Designing a minibinder for the arginine decarboxylase AaxB

The site on the bacterial pyruvoyl-dependent arginine decarboxylase AaxB poses a mixed chemical problem. Tryptophans, prolines and aliphatic side chains lie beside a strand with backbone hydrogen bonds on offer and a polar N-terminal tail, and a 70-residue minibinder must accommodate them together.

Target sequence: MEQTPNAVWASAGAAEGDTELNAFDNALLAAQVGNLNLIRISSVLPQNATVLDQPPQITPGSLVPTVYSVHVSARPGETVAAAVGIGVAEGSHGMIYESHGTSLDEVEASVRQMIDEGFARRGLCLKEVIVRSIEHKVERIGCAVAAVVLWWR

Starting binder: NDDAAAQAEATRRLAEAVVEFLEEKYGARAHATLRPDGSWLVEGERDDPPARFTVDVAPDRLMDMEIEPL

At the start, the binder's first helix sets V18 against target L63, F21 against target I39, L63, P65 and W152, K25 against target W151 and W152, and Y26 against target P5, P65 and W152. Binder R46 hydrogen-bonds to the backbone of target Q3, and binder L62 rests on target F24. In the binder's fourth strand, M63 and M65 form backbone hydrogen bonds with target R40.

All structures and outcomes here come from computation, and none from a laboratory measurement. Each variant carries substitutions in the binder and is compared with the baseline, the best design up to that point.

1. What do L14Q, in the first helix, and D48Y, in a loop, do? Prediction: The pair is neutral, and the baseline stays. L14 only grazes target L63, and Q14 grazes target N37 and L63. Y48 gives up the faint contact of D48 with target Q3, while binder M65 gains target I39. Both substituted positions are peripheral, which may explain the tolerance.

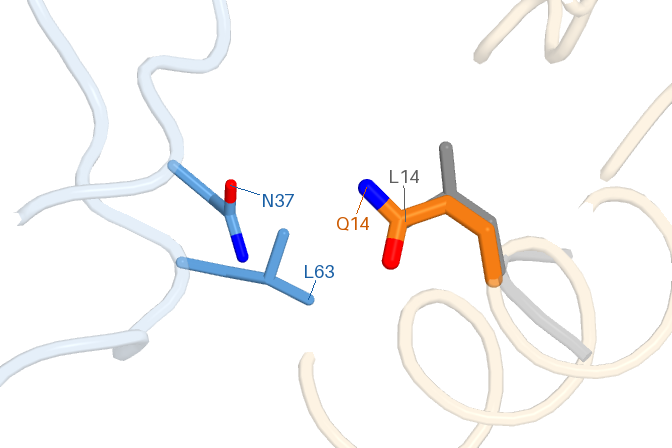
L14Q beside target N37 and L63, with the old side chain gray, the new one orange and target residues blue. In every panel, a dashed line is a polar contact in that particular model; the discussion ignores those that don't recur across predictions.

2. How do L14I and K25L fare in the first helix? Prediction: They are expected to hurt greatly. No reliable complex emerges, so the new contacts are unknown. K25 lies against target W151 and W152, and a short, branched leucine may be a poor stand-in for its long chain, although I14 could also contribute.

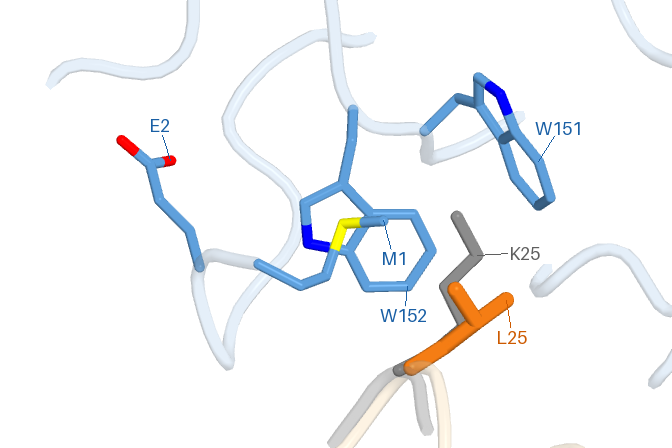
K25L with target M1, E2, W151 and W152.

3. What happens with Y26R and, in the second strand, R46K? Prediction: The variant ranks far lower. Both new side chains form salt bridges with target E2, replacing the packing of Y26 on target P5, P65 and W152 and the hydrogen bond from R46 to target Q3. Binder K25 now bonds to Q3 but leaves target W151, and binder F21 loses target I39. Charge pairing on the tail apparently fails to repay the lost nonpolar contact.

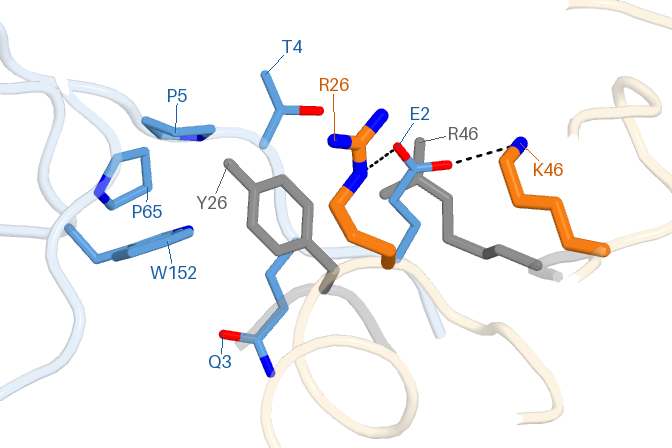
Y26R and R46K with target E2, Q3, P5, P65 and W152.

4. What about the helix neighbors K25Q and Y26F? Prediction: This is a much poorer predicted binder, with no dependable placement on the target. Both original residues touch target W152. Glutamine removes a positive charge beside the tryptophans and phenylalanine removes a hydroxyl, and either loss could matter.

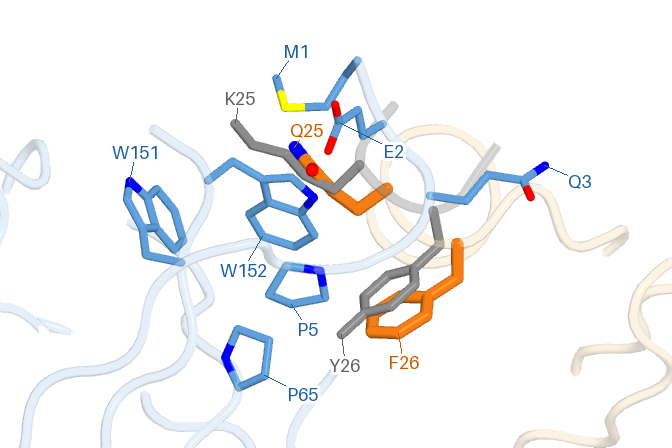
K25Q and Y26F with target P5, P65, W151 and W152.

5. How do M63I and D64E affect the fourth strand? Prediction: They are expected to help, and both enter the baseline. I63 keeps the backbone bond to target R40 and the contact with target I39, but loses target L63. E64, like D64, only brushes I39 and R40. Binder M65 gains I39, while binder Y26 loses target P65. Isoleucine and glutamate generally suit strands better than the residues they replace, but the contacts do not clearly explain the gain.

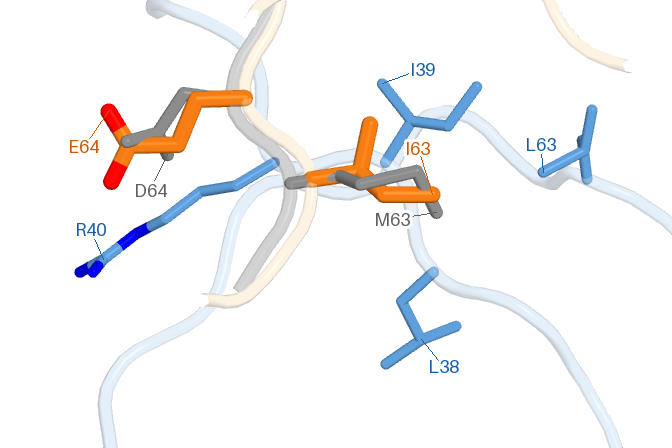
M63I and D64E with target I39, R40 and L63.

6. Where do Y26M and E64Y leave the design? Prediction: It ranks far lower. M26 retains target W152 but loses target P5, while Y64 lies against target R40 more fully than E64 does. A flexible thioether may be unable to replace a flat ring against proline, though the loss of an acid near R40 could also count.

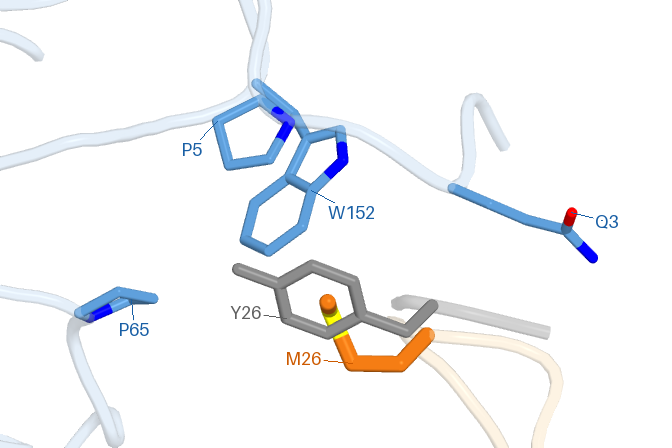
Y26M with target Q3, P5, P65 and W152.

7. What comes of A17V and K25R, two turns apart on the helix? Prediction: The pair is strongly deleterious. V17 presses on target L63, which A17 only skims. R25 keeps target W151 and W152 and adds target M1, and binder Y26 regains target P65. These added contacts do not explain the drop. One possibility is that β-branched valine sits poorly in the helix.

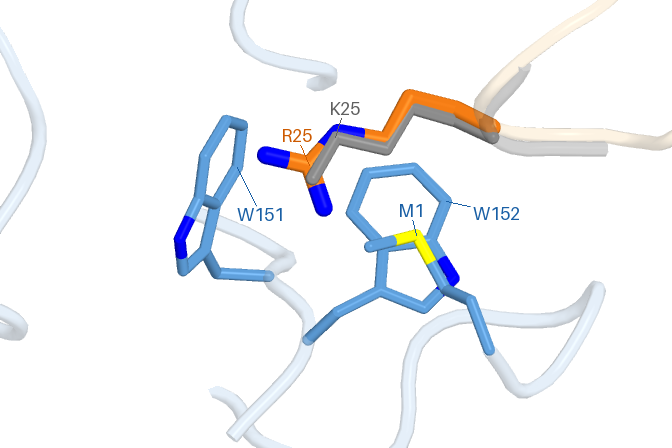
K25R with target M1, W151 and W152.

8. How does the helix respond to K25H and Y26L? Prediction: The result is a far poorer predicted binder. H25 touches target M1 and W152 but lets go of W151. L26 loses target P5 and W152 and merely brushes Q3. Binder R46 also loses its bond to target Q3, although binder E64 gains contact with target R40. The shorter side chains seem unable to cover the tryptophan and proline patch.

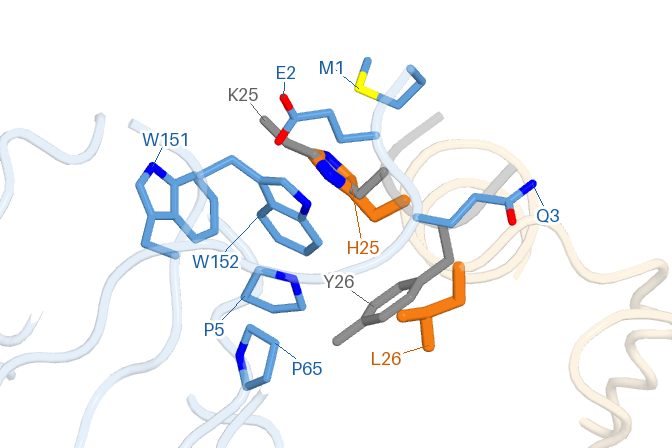
K25H and Y26L with target M1, Q3, P5, W151 and W152.

9. What is the effect of F21Y with Y26L? Prediction: They are expected to hurt badly, and the binder finds no reliable position. F21 sits among target I39, L63, P65 and W152, where a hydroxyl might lack a polar partner. Y26L also appears in variant 8, so F21Y cannot be singled out.

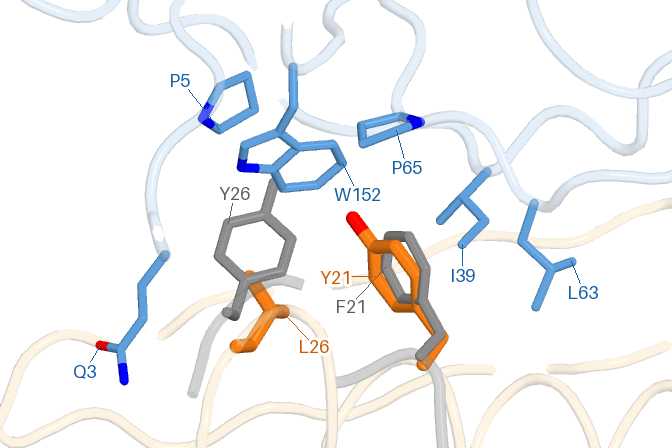
F21Y and Y26L with target P5, I39, L63, P65 and W152.

10. And if Y26L is paired with I63F in the fourth strand? Prediction: This variant ranks far lower, with no trustworthy complex. A rigid ring at binder position 63 might crowd target I39 or disturb the backbone pairing with target R40. The ring at position 26 is missing too, and that alone might account for the result.

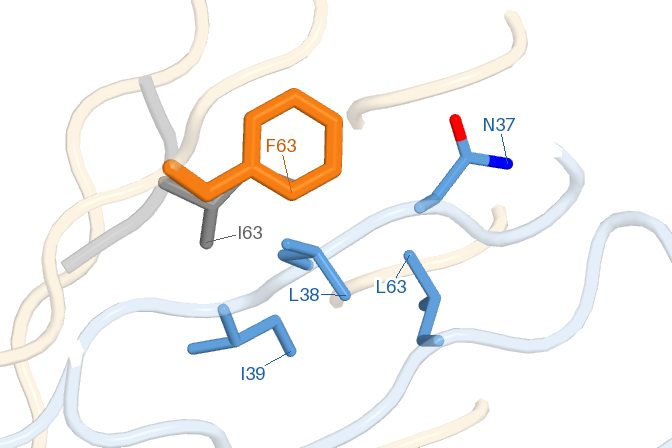
I63F with target N37, L38, I39 and L63.

11. What do E64G and E66D do along the same strand? Prediction: They are highly deleterious. G64 brushes target I39 and R40 as E64 does, and neither residue at position 66 has a lasting target contact. The contacts offer no explanation, but glycine and aspartate are both poor strand formers and may loosen the segment that pairs with the target.

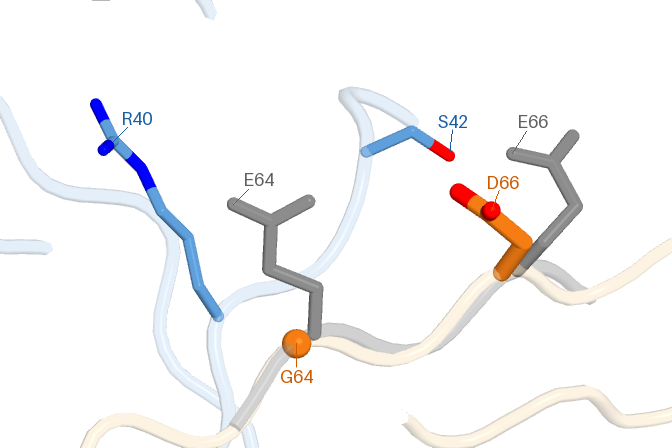
E64G and E66D with target R40 and S42.

12. How does K25R fare alongside the loop substitution A58P? Prediction: The variant is a better predicted binder and becomes the baseline. R25 lies against target W151 and W152 as lysine does, and its flat, charged guanidinium may suit those rings. P58, like A58, makes no lasting target contact but could stiffen its loop. Neither earns the credit alone, though the result points toward A17V as the trouble in variant 7.

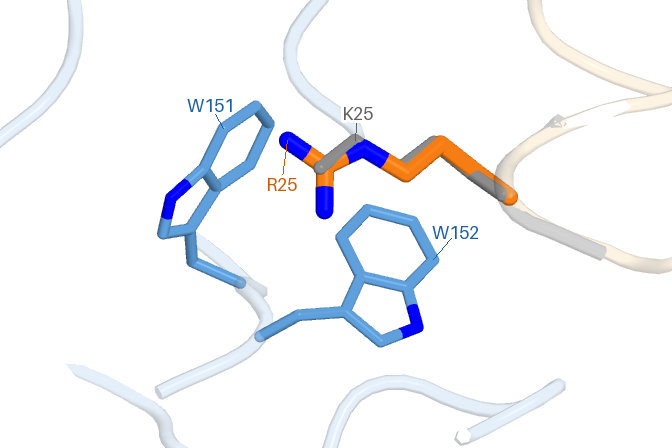
K25R with target W151 and W152.

13. What follows from F21W in the helix and M65V in the fourth strand? Prediction: The pair is expected to hurt severely, and no credible complex forms. Tryptophan may be too large for the spot F21 fills among target I39, L63, P65 and W152. Valine may be too short to match the reach of binder M65 to target I39 and I41.

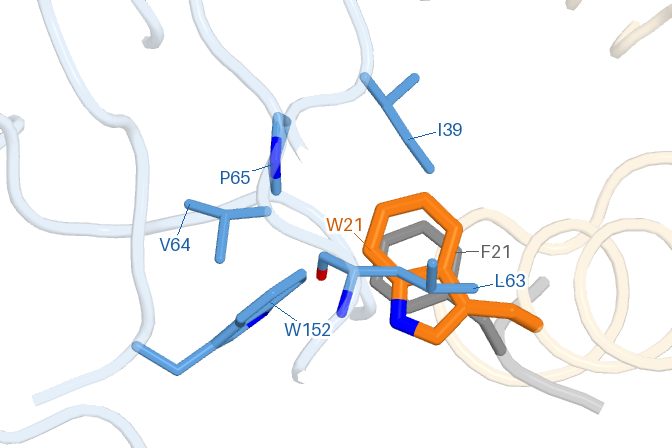
F21W with target I39, L63, P65 and W152.

14. What about A17W with M65L? Prediction: The design ranks far lower, and its placement is uncertain. A17 sits just within reach of target L63, so an indole could crowd that region. Leucine keeps binder position 65 nonpolar, but its branch may fit less well than methionine against target I39 and I41.

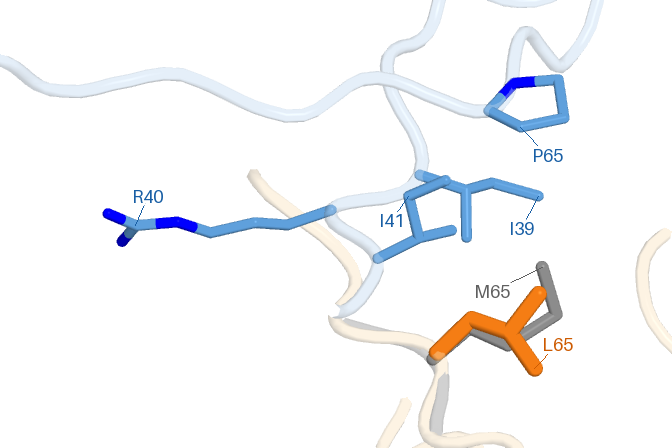
M65L with target I39, R40, I41 and P65.

15. What do R61G, in a loop, and I63M, in the strand after it, bring? Prediction: They are beneficial, and both are carried forward. G61 gives up the hydrogen bond from R61 to target N37. M63 keeps target I39 and the backbone bond to R40, and adds target N37 and L63. Binder M65 shifts from target I39 to P65. Glycine may let the loop relax while methionine covers more surface. Since variant 5 gains with the reverse substitution at 63, context probably matters.

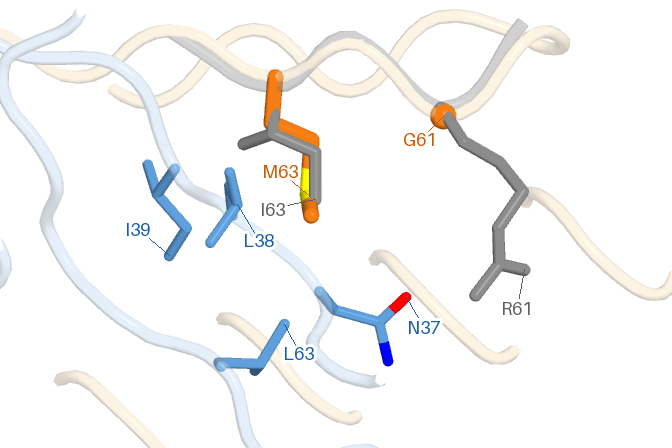
I63M and R61G with target N37, I39 and L63.

16. How do A17K and Y26R fare on the helix? Prediction: The variant is a poorer predicted binder. K17, like alanine, only skims target L63. R26 keeps target W152 and hydrogen-bonds to the backbone of target Q3, but loses target P5 and P65. Binder R46 loses its own bond to Q3, and binder M65 loses target P65. The new bond seems merely to replace an old one while proline packing is lost.

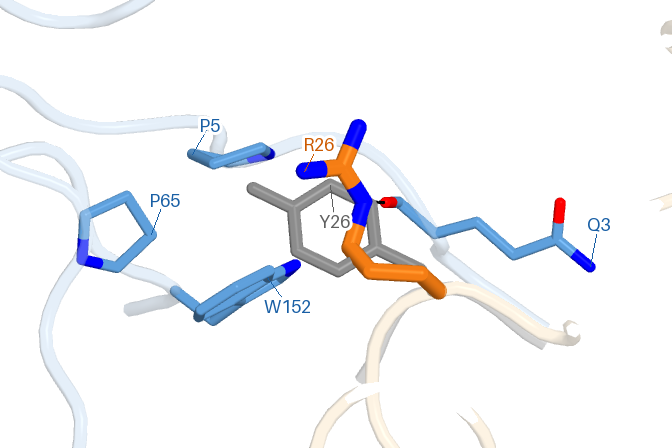
Y26R with target Q3, P5, P65 and W152.

17. What happens when F21M and M65F swap the two residue types? Prediction: The exchange is strongly deleterious and leaves no dependable complex. Both original side chains touch target P65, and the overall composition is unchanged. This suggests that the position of the ring and the flexible chain matters beyond hydrophobicity alone.

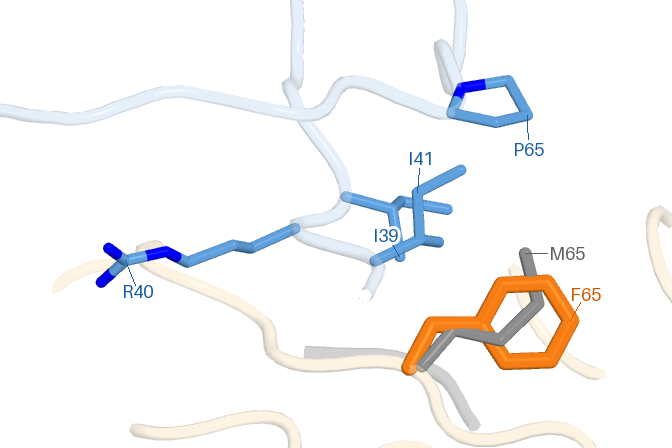
M65F with target I39, R40, I41 and P65.

18. What is the effect of Y26I with R46L? Prediction: They are expected to hurt greatly. I26 only grazes target Q3 and W152, losing the close fit of tyrosine against target P5, P65 and W152. The leucine side chain at 46 cannot hydrogen-bond to Q3, and binder M65 loses target P65. These aliphatic residues appear to supply neither the reach nor the polarity of the originals.

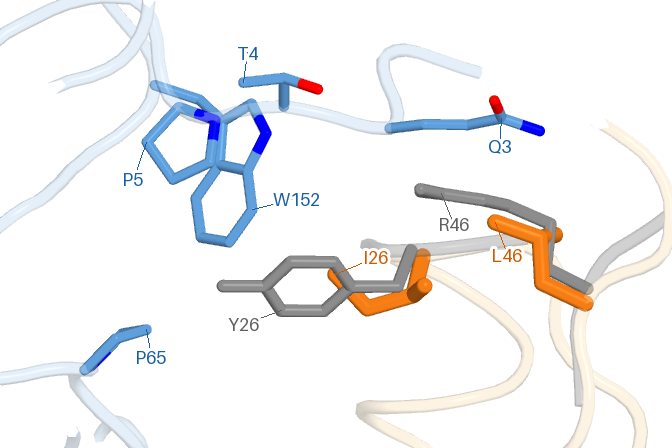
Y26I and R46L with target Q3, P5, P65 and W152.

19. How does F21V fare with the loop substitution P49L? Prediction: The variant ranks far lower, without a reliable placement. Valine probably leaves a gap among target I39, L63, P65 and W152. P49 has no lasting target contact, though replacing it could alter the binder's fold.

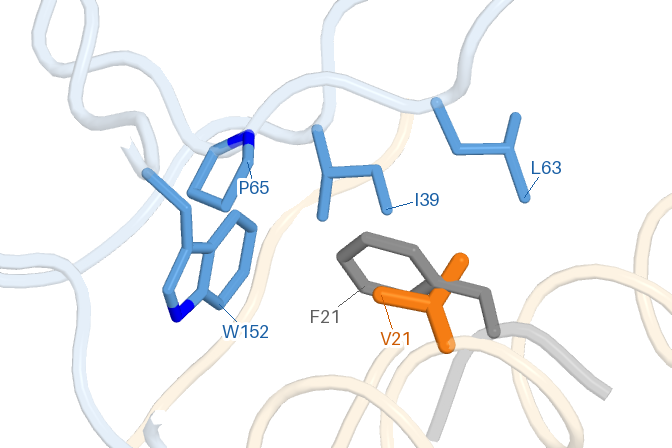
F21V with target I39, L63, P65 and W152.

The best design overall is variant 15, which differs from the start by K25R, A58P, R61G and D64E. It is a far better predicted binder than the starting design, and its interface is modelled with confidence.

Final binder: NDDAAAQAEATRRLAEAVVEFLEERYGARAHATLRPDGSWLVEGERDDPPARFTVDVPPDGLMEMEIEPL

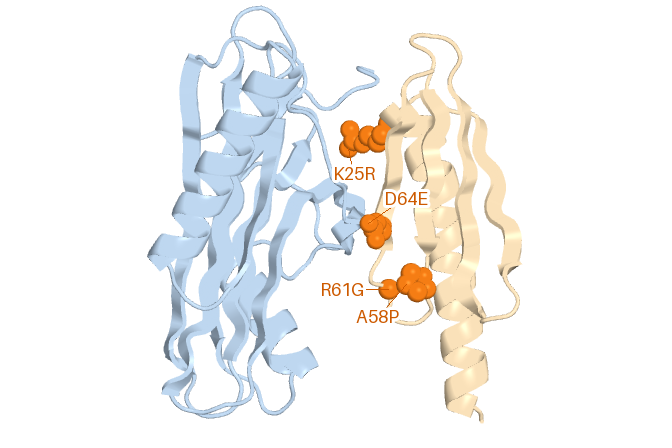
The final complex, with the target pale blue, the binder pale orange and side chains that differ from the start as orange spheres.

What does this target want from a binder? Because the substitutions come in pairs, preferences at single positions remain inferences. On the helix, the predictions favor phenylalanine at 21 among target I39, L63, P65 and W152, with V18 alongside against L63. They favor a long cationic side chain at 25, arginine or lysine, against target W151 and W152, and tyrosine at 26 against target P5, P65 and W152. Binder R46 adds a hydrogen bond to the backbone of target Q3.

On the fourth strand, the predictions favor keeping the backbone pairing with target R40, with methionine or isoleucine at binder position 63, glutamate at 64 and methionine at 65. Proline at 58 and glycine at 61 accompany gains without holding the target themselves.

They disfavor replacing F21, Y26 or M65, even with similar residues, enlarging A17, placing poor strand formers in the pairing strand, and trading nonpolar packing for salt bridges to the target's tail.